Target, an HNH nuclease domain-containing protein from Stenotrophomonas (possibly one domain of it): MFRERLIGIEKGCRLTGIEDLRFLRASHIKPWADSTHSERVDGENGLLLAPHADLLFDRGWISFSSSGRLLVSSKIPIDVKNRIGLSLNASLRCGVFSQKQQSFLDFHRDIVFDEPYTREVR
Starting binder, a 92-residue minibinder: SRLSPAERERLLLELRGAFERNAPPSYSPTLVEGAERSFESIRDLLRGGLDSPEARAAYEAAAEKLRKQFEHMFSFHGDNPELRAAFERFMA

Predicted starting complex, target first:
């Protein structure tokens, strides 16, 4: 079961730091539709995210580098960035990811994240 | 690799055309949308000119991202000769 496995791995939202599960969504890193059967149930193919962080991640407005830094799309309208109530700092440290989580994040950065890939953000 | 930005834009249009002809409705919307964003980014970078090191670095990063996207696409949906040929011409 994906959600139960994910809760055993992730402790809170990587962006906001909220740890109360009632305020977090279980979100696939590699989208469910693009995942194999085993990837869909893999707890390392997930993050716990607060609702706005989940929307940003799922729609490719943010991602995470292999070193655990926040990646922020330059395409986010400045008005949204100023009003969304989240600190979208493109060097924010968001913790360490396991090797398996990083492989799923490679897909997210390559396919979902709406920004040209740069080697310096790794 | 010695092509002008205008020549590269022509090859991008050919690749984009091959993609539209060869990406059936059953292709993953995620992969299709990702590729479309890369096509637009590369087109915009080419139209802005590649005279500065920053512009060339951005173009190279966007092209590398497109390469990885097409590798995922071929892996998930299988090879497509017309699309691969157009992709290889663009990346050459």
């Amino acid at each position: 079961m994906f959600r139960e496995r994910l809760i055993g791995i992730e402790k809170g939202c990587r962006l906001t730091g909220i740890e109360d599960l009632r305020f977090l969504r279980a979100s696939h890193i590699k989208p469910w539709a693009d995942s194999t059967h085993s990837e869909r149930v893999d707890g390392e193919n997930g993050l716990l995210l607060a609702p706005h962080a989940d929307l940003l991640f799922d729609r490719g407005w943010i991602s995470f580098s292999s070193s655990g830094r926040l990646l922020v799309s330059s395409k986010i309208p400045i008005d949204v960035k100023n009003r969304i109530g989240l600190s979208l700092n493109a060097s924010l440290r968001c913790g360490v990811f396991s090797q398996k989580q990083q492989s799923f994040l490679d897909f997210h950065r390559d396919i979902v994240f709406d920004e040209p890939y740069t080697r310096e953000v790794r | 690799s010695r092509l002008s930005p205008a020549e590269r834009e022509r090859l991008l249009l050919e690749l984009r055309g091959a993609f539209e002809r060869n990406a059936p409705p059953s292709y993953s919307p995620t992969l299709v949308e990702g590729a479309e964003r890369s096509f637009e980014s590369i087109r915009d970078l080419l139209r802005g000119g590649l005279d500065s090191p920053e512009a060339r670095a951005a173009y190279e990063a966007a092209a590398e991202k497109l390469r990885k996207q097409f590798e995922h696409m071929f892996s998930f949906h299988g090879d497509n000769p017309e699309l691969r040929a157009a992709f290889e011409r663009f990346m050459a």

HNH domains are best known from enzymes that cut nucleic acids. The target site combines a helical stretch from Phe107 to Val112, the loop that follows it through Pro116, and nearby pieces around Ala33 to Thr36, Asp58 to Trp61 and Lys75. It offers greasy surface at Phe107, Ile111 and Val112, and negative charge at Asp34, Asp110, Asp114 and Glu115.

The starting binder meets this site with a loop and two helices. Ser28 lies in the loop; Leu31, Arg37 and Ser41 are on helix 2; Lys65, Lys68, Gln69, His72 and Phe76 are on helix 3. Each variant below is compared with the working design, the best one so far. The structures are computer models, and the outcomes are estimates calculated from predicted interfaces; nothing here has been measured.

The first edit is His72 to Asp, on helix 3 of the binder. It is computed to be highly unfavorable, and the working design stays as it is. In that design, His72 rests against the target's Phe107 and Ile111 and hydrogen-bonds to Asp110. With Asp72, the model settles on no reliable placement, so there are no new contacts to read. A likely reason is charge: Asp72 would put a second negative group near Asp110.

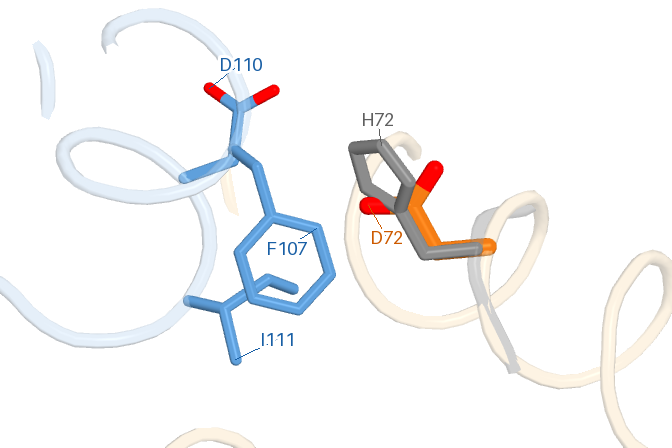
Close-up of His72 to Asp, laid onto the earlier design's pose, with the old side chain gray, the new one orange, and the target's Phe107, Asp110 and Ile111 blue. Dashes in these pictures mark polar contacts in a single prediction; the text counts only contacts that most of the models share.

Phe76 to Lys comes next, one helical turn further along helix 3. The variant ranks far lower than the working design and is not kept. Phe76 lies against the target's Asp34 in the working design. Lys76 could in principle pair with that acid, yet the model gives no trustworthy pose in which it does. The loss of the flat aromatic ring may matter more here than the gain of a positive charge.

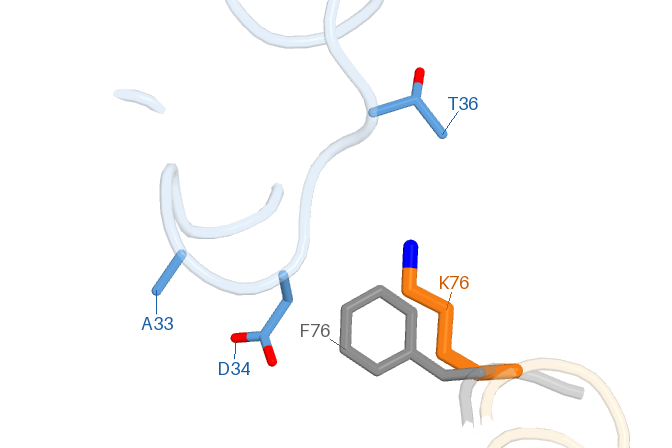
Phe76 to Lys, laid onto the earlier design's pose, beside the target's Ala33, Asp34 and Thr36.

The edit Lys65 to Gln, near the start of the helix 3 contacts, is expected to give a much weaker binder. The working design keeps Lys65, whose side chain hydrogen-bonds to the backbone of the target's Arg109, Phe113 and Glu115 and also touches Asp110. No dependable pose emerges for Gln65. Glutamine can still hydrogen-bond, but it is shorter and uncharged, which probably suits this acidic, backbone-lined pocket less well.

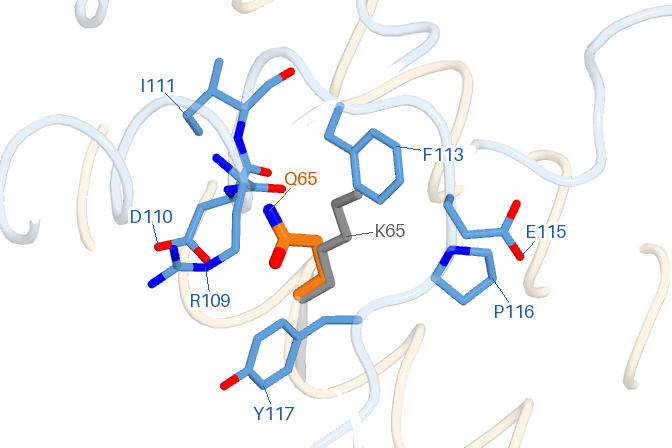
Lys65 to Gln, laid onto the earlier design's pose, with the target's Arg109, Asp110, Ile111, Phe113, Glu115, Pro116 and Tyr117.

In the next variant, the edit is Gln69 to Glu, in the middle of helix 3. Predicted affinity decreases sharply, and the edit is dropped. Gln69 uses its side chain to hydrogen-bond to the backbone of the target's Asp110, and it sits against Ile111. The two side chains are nearly the same size, so the new negative charge beside Asp110 is the plausible problem. The model does not place Glu69 with any confidence.

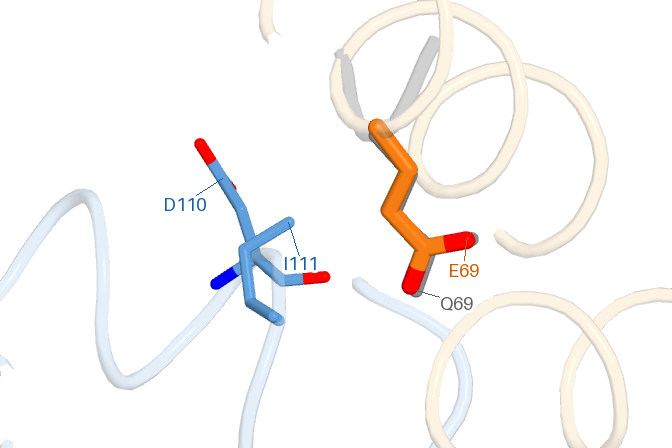
Gln69 to Glu, laid onto the earlier design's pose, next to the target's Asp110 and Ile111.

His72 to Phe returns to a position already tried as Asp. By the score, this variant too is far inferior, and His72 remains. Phenylalanine keeps an aromatic ring for the greasy neighbors, the target's Phe107 and Ile111, but it cannot make the hydrogen bond that His72 makes to Asp110. That loss may explain the result, although the variant's pose is too uncertain to show what Phe72 does instead. Taken together, the two edits suggest that this spot wants a ring that is also polar.

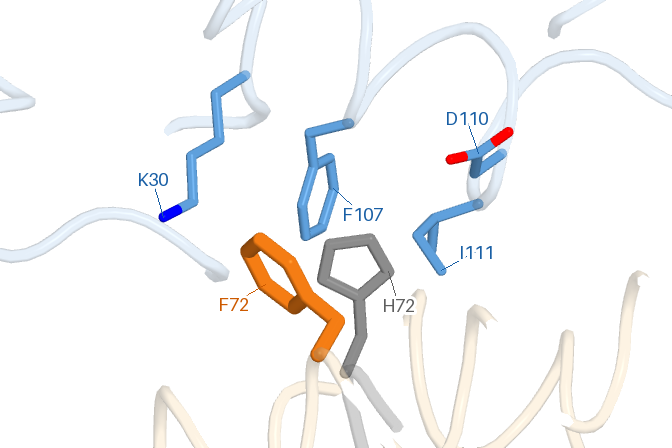
Close-up of His72 to Phe, with the target's Lys30, Phe107, Asp110 and Ile111.

Leu31 to Glu moves to helix 2. The edit is computed to be strongly unfavorable and goes no further. Leu31 is a greasy contact in the working design, set against the target's Phe107 and Ile111. Glu31 would bring a negative charge to a greasy patch that has the acidic Asp34 close by, which is probably a poor match on both counts. Its actual contacts cannot be described, because the prediction does not converge on a pose worth trusting.

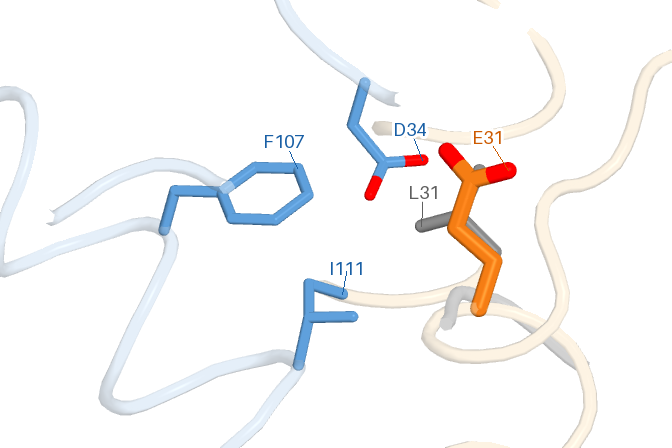
Leu31 to Glu, laid onto the earlier design's pose, near the target's Asp34, Phe107 and Ile111.

Next is Lys68 to Glu, back on helix 3. This variant ranks far below the working design, which therefore keeps its lysine. Lys68 lies along the target's Asp110, where its positive charge faces a negative one. Glu68 reverses that charge, and repulsion from Asp110 is the simplest explanation for the drop. Again the model offers no firm placement for the new side chain.

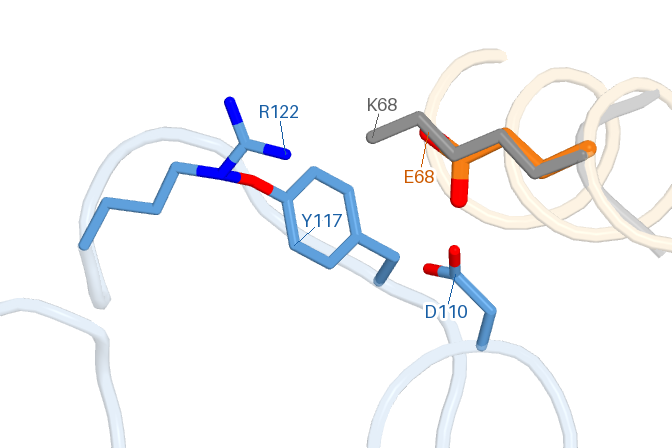
Lys68 to Glu, laid onto the earlier design's pose, with the target's Asp110, Tyr117 and Arg122.

With Lys65 to Phe, the variant is expected to bind much more weakly, and the working design is unchanged. The lysine's side chain reaches three backbone positions on the target, at Arg109, Phe113 and Glu115. Phe65 is bulky and greasy and can make none of those hydrogen bonds, which likely accounts for the loss. No pose is reliable enough to show where the ring would go.

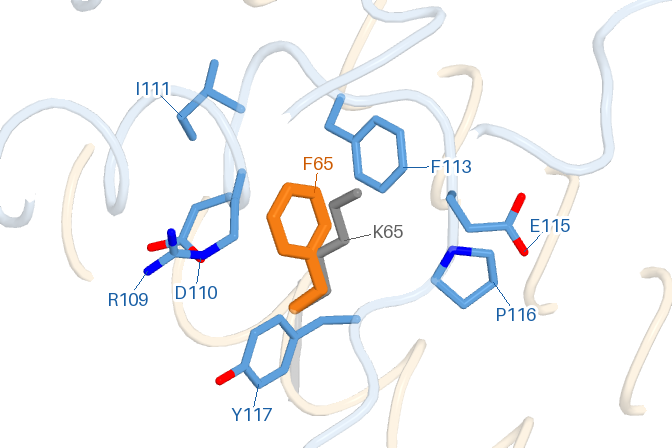
Lys65 to Phe, laid onto the earlier design's pose, with the target's Arg109, Asp110, Ile111, Phe113, Glu115, Pro116 and Tyr117.

Ser28 to Pro is an edit in the loop just before helix 2. It is computed to be highly favorable, and it becomes part of the working design. Ser28 hydrogen-bonds to the target's Asp34; Pro28 gives that up and rests against Ala33 instead. Other binder residues gain contacts: Arg37 now hydrogen-bonds to the backbone of the target's Arg59, Ser41 to Lys75, and His72 touches Asp34. One possible reason is that proline stiffens the loop and steadies the helix that follows, though the contacts alone cannot prove it.

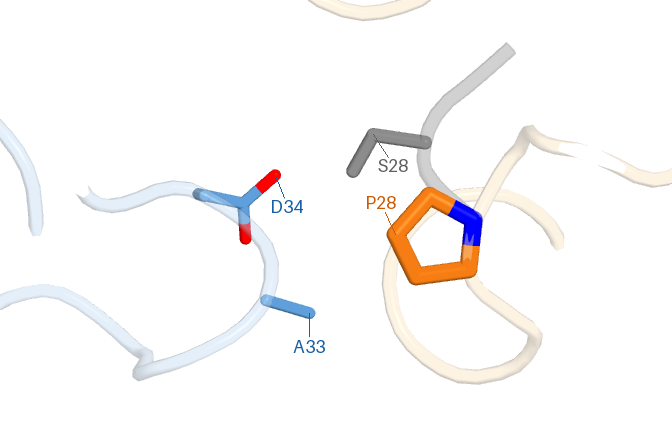
Close-up of Ser28 to Pro, with the target's Ala33 and Asp34.

Now that proline is itself edited, Pro28 to Ile. Predicted affinity decreases by a large margin, and Pro28 stays. In the working design, proline sits against the target's Ala33. Isoleucine is also greasy, so greasiness alone does not seem to be what this position needs; proline's rigid ring may be the difference. The model shows no settled position for Ile28.

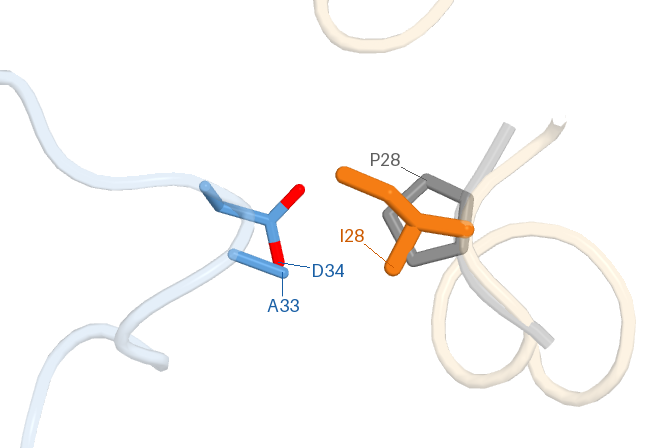
Pro28 to Ile, laid onto the earlier design's pose, beside the target's Ala33 and Asp34.

The edit Lys65 to Leu is tried on the updated working design. It is far inferior by the score and is set aside. Here the Lys65 side chain hydrogen-bonds to the backbone of the target's Asp110 and Phe113, a slightly different pair of partners than before. Leucine has neither the charge nor any polar group to replace those bonds, which fits the large drop. The prediction gives Leu65 no pose that can be relied on.

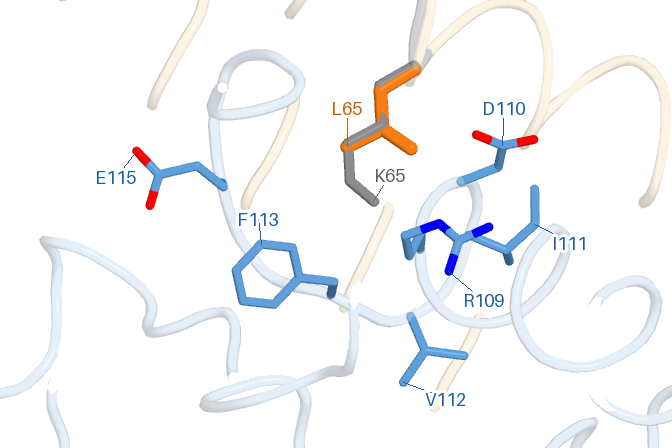
Lys65 to Leu, laid onto the earlier design's pose, with the target's Arg109, Asp110, Ile111, Val112, Phe113 and Glu115.

Lys65 to Phe appears again, this time with Pro28 in place. The variant still ranks far lower, and lysine is retained. The same two backbone hydrogen bonds, to the target's Asp110 and Phe113, are at stake, and an aromatic ring cannot make them. The improved loop does not rescue the edit, and once more the binder's placement is left uncertain.

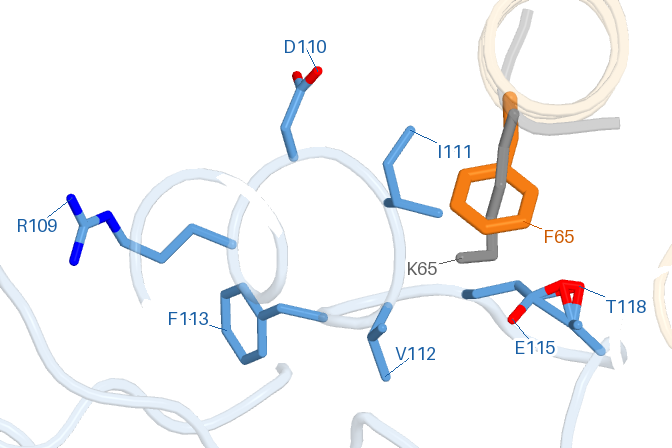
Close-up of Lys65 to Phe in the updated design, with the target's Arg109, Asp110, Ile111, Val112, Phe113, Glu115 and Thr118.

At position 69 the edit is now Gln69 to Arg. The variant is expected to be a far weaker binder, so glutamine remains. In the current working design, Gln69 sits against the target's Ile111. Arginine is longer and positively charged, and although Asp110 is close, that charge brings no predicted benefit. Since Glu also fails here, a neutral side chain of moderate size seems to suit the spot best. The model cannot say with confidence where Arg69 would lie.

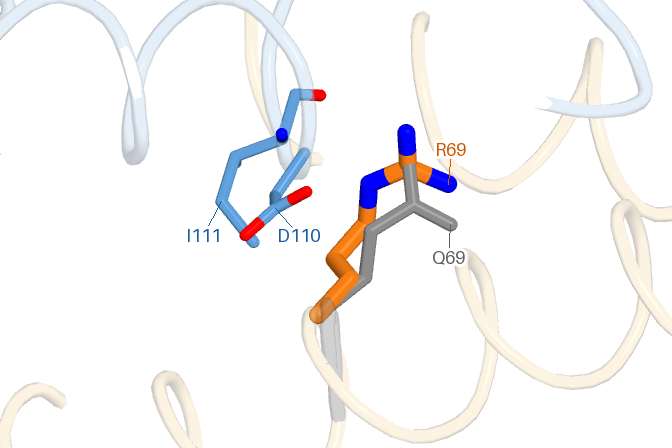
Gln69 to Arg, laid onto the earlier design's pose, next to the target's Asp110 and Ile111.

Lys68 to Tyr is computed to be highly unfavorable, and the working design keeps Lys68. That lysine now forms a salt bridge with the target's Asp110 as well as lying against it. Tyr68 still touches Asp110, but the salt bridge is gone. Contact without a matching charge is apparently not enough, which agrees with the failure of Glu at the same position.

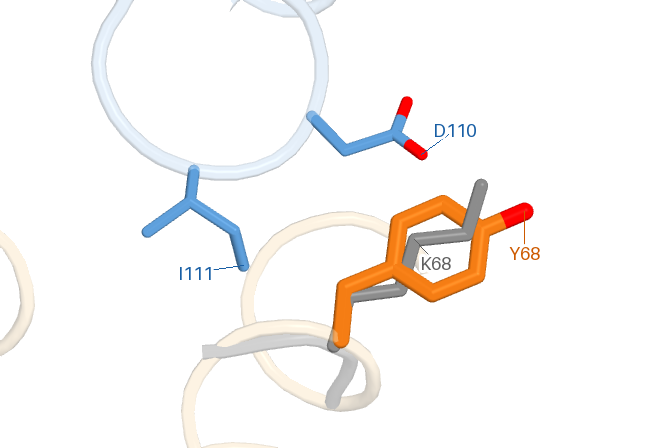
Close-up of Lys68 to Tyr, with the target's Asp110 and Ile111.

The next edit, Gly34 to Val, is on helix 2, one turn after Leu31. It is superior by the score, a plain gain rather than a dramatic one, and it joins Pro28 in the working design. Gly34 has no side chain to offer and makes no steady contact with the target. Val34 rests against the target's Val112 and Asp114. Leu31 now touches Ile111 and Val112, and Lys65 adds a hydrogen bond to the backbone of Arg109. Valine probably helps by filling space that glycine leaves empty.

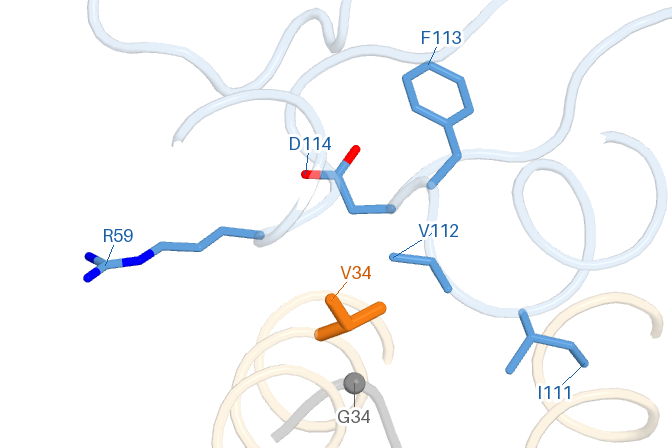
Close-up of Gly34 to Val, with the target's Arg59, Ile111, Val112, Phe113 and Asp114.

Leu31 to Ile is a small change of shape. It is computed to be about neutral, and the working design keeps leucine. Leu31 lies against the target's Ile111 and Val112, whereas Ile31 shifts to Asp34. Elsewhere, the binder's Glu33 gains a salt bridge with the target's Arg59, and His77 comes to rest against Asp34. The lost greasy contacts and the new polar ones may roughly cancel out.

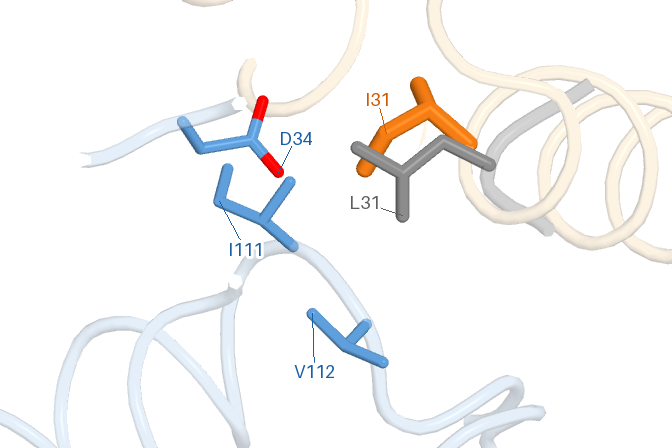
Close-up of Leu31 to Ile, with the target's Asp34, Ile111 and Val112.

Arg37 to Lys, also on helix 2, keeps the positive charge. Even so, the variant ranks far lower, and arginine stays. Both side chains touch the target's Trp61, Lys75 and Asp114, and both form a salt bridge with Asp114. What disappears is the Arg37 side chain's hydrogen bond to the backbone of Arg59, and a second one from the binder's own backbone to Lys75. Gln69 also loses its hydrogen bond to the backbone of Ile111. Arginine's larger hydrogen-bonding head likely lets it serve several partners at once, where lysine cannot.

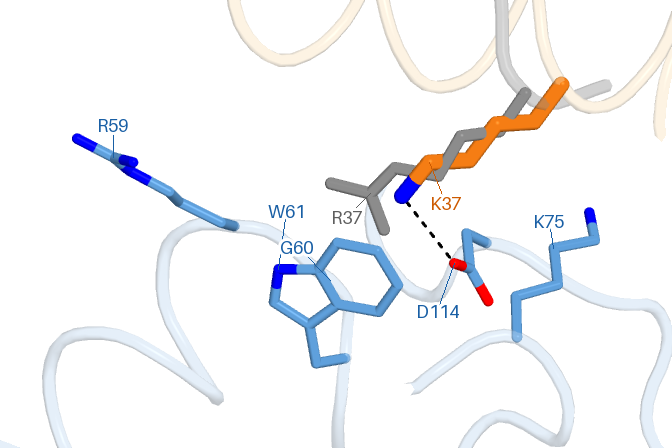
Close-up of Arg37 to Lys, with the target's Arg59, Gly60, Trp61, Lys75 and Asp114.

For Leu31 to Arg, the predicted affinity is essentially unchanged, and the edit is not adopted. Arg31 keeps touching the target's Ile111 and adds a salt bridge with Asp34, but contact with Val112 is lost. Around it, Thr30, Lys65 and His77 each pick up a contact, while Pro28 and Val34 each lose one. A positive charge can apparently pay its way here by pairing with Asp34, something Glu31 could not do.

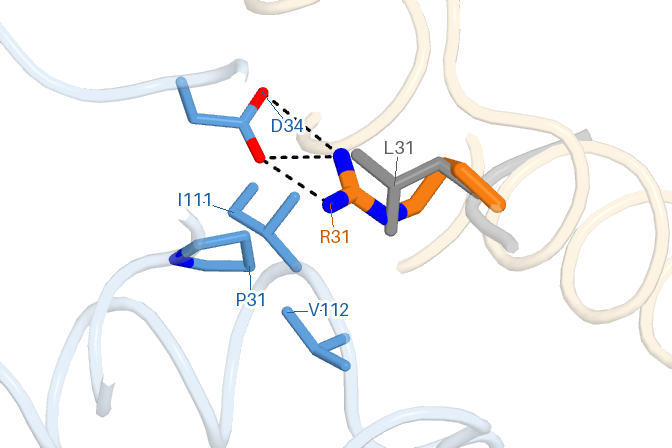
Close-up of Leu31 to Arg, with the target's Pro31, Asp34, Ile111 and Val112.

Phe76 to Asn is inferior by the score, plainly though not drastically, and Phe76 is kept. The phenylalanine lies against the target's Asp34 and Ser35. Asn76 makes no lasting contact with the target at all. Asparagine is small and polar, so it probably cannot cover the surface that the aromatic ring does.

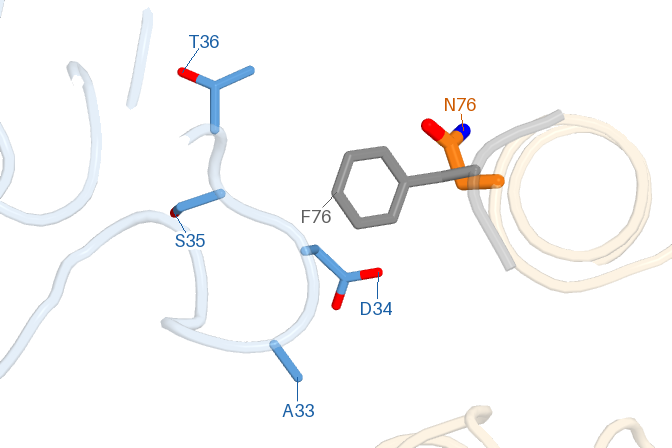
Close-up of Phe76 to Asn, with the target's Ala33, Asp34, Ser35 and Thr36.

The best design overall is therefore the one carrying Ser28 to Pro and Gly34 to Val, and it ranks far higher than the starting binder: SRLSPAERERLLLELRGAFERNAPPSYPPTLVEVAERSFESIRDLLRGGLDSPEARAAYEAAAEKLRKQFEHMFSFHGDNPELRAAFERFMA

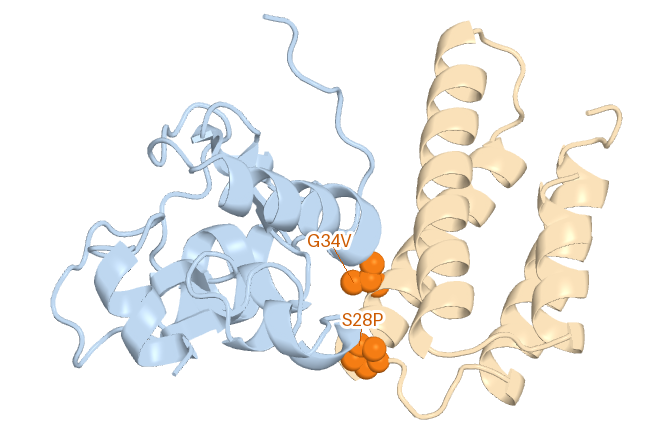
The whole final complex, with the target pale blue, the binder pale orange, and the side chains that differ from the start shown as orange spheres.

Taken together, the predictions favor a binder that meets this target with two helices and a stiff loop leading into them. In the loop, position 28 favors proline over both serine and isoleucine. On helix 2, position 34 favors a small greasy side chain over none, to meet Val112 and Asp114. Position 31 is more forgiving: leucine, isoleucine and arginine score about alike, while glutamate, tried only in the starting design, does badly. Position 37 favors arginine specifically, because lysine keeps the salt bridge with Asp114 but still falls far behind.

Helix 3 is less tolerant. Position 65 favors lysine, which reaches the target's backbone around Arg109 to Phe113; glutamine, leucine and phenylalanine all fail there. Position 68 favors a positive charge facing Asp110. Position 69 favors neutral glutamine over either charge, and position 72 favors histidine, which combines a ring with hydrogen bonding. Position 76 favors an aromatic ring near Asp34 and Ser35.

The clearest thing to avoid is negative charge on the binder near Asp34 and Asp110, since every such edit scores far worse. Positive charge is no cure-all, however: it is favored at 37, 65 and 68, tolerated at 31, and disfavored at 69 and 76. Many of the failed variants have no reliable pose, so the reasons given for them remain inferences, and whether any of these designs binds is still unknown.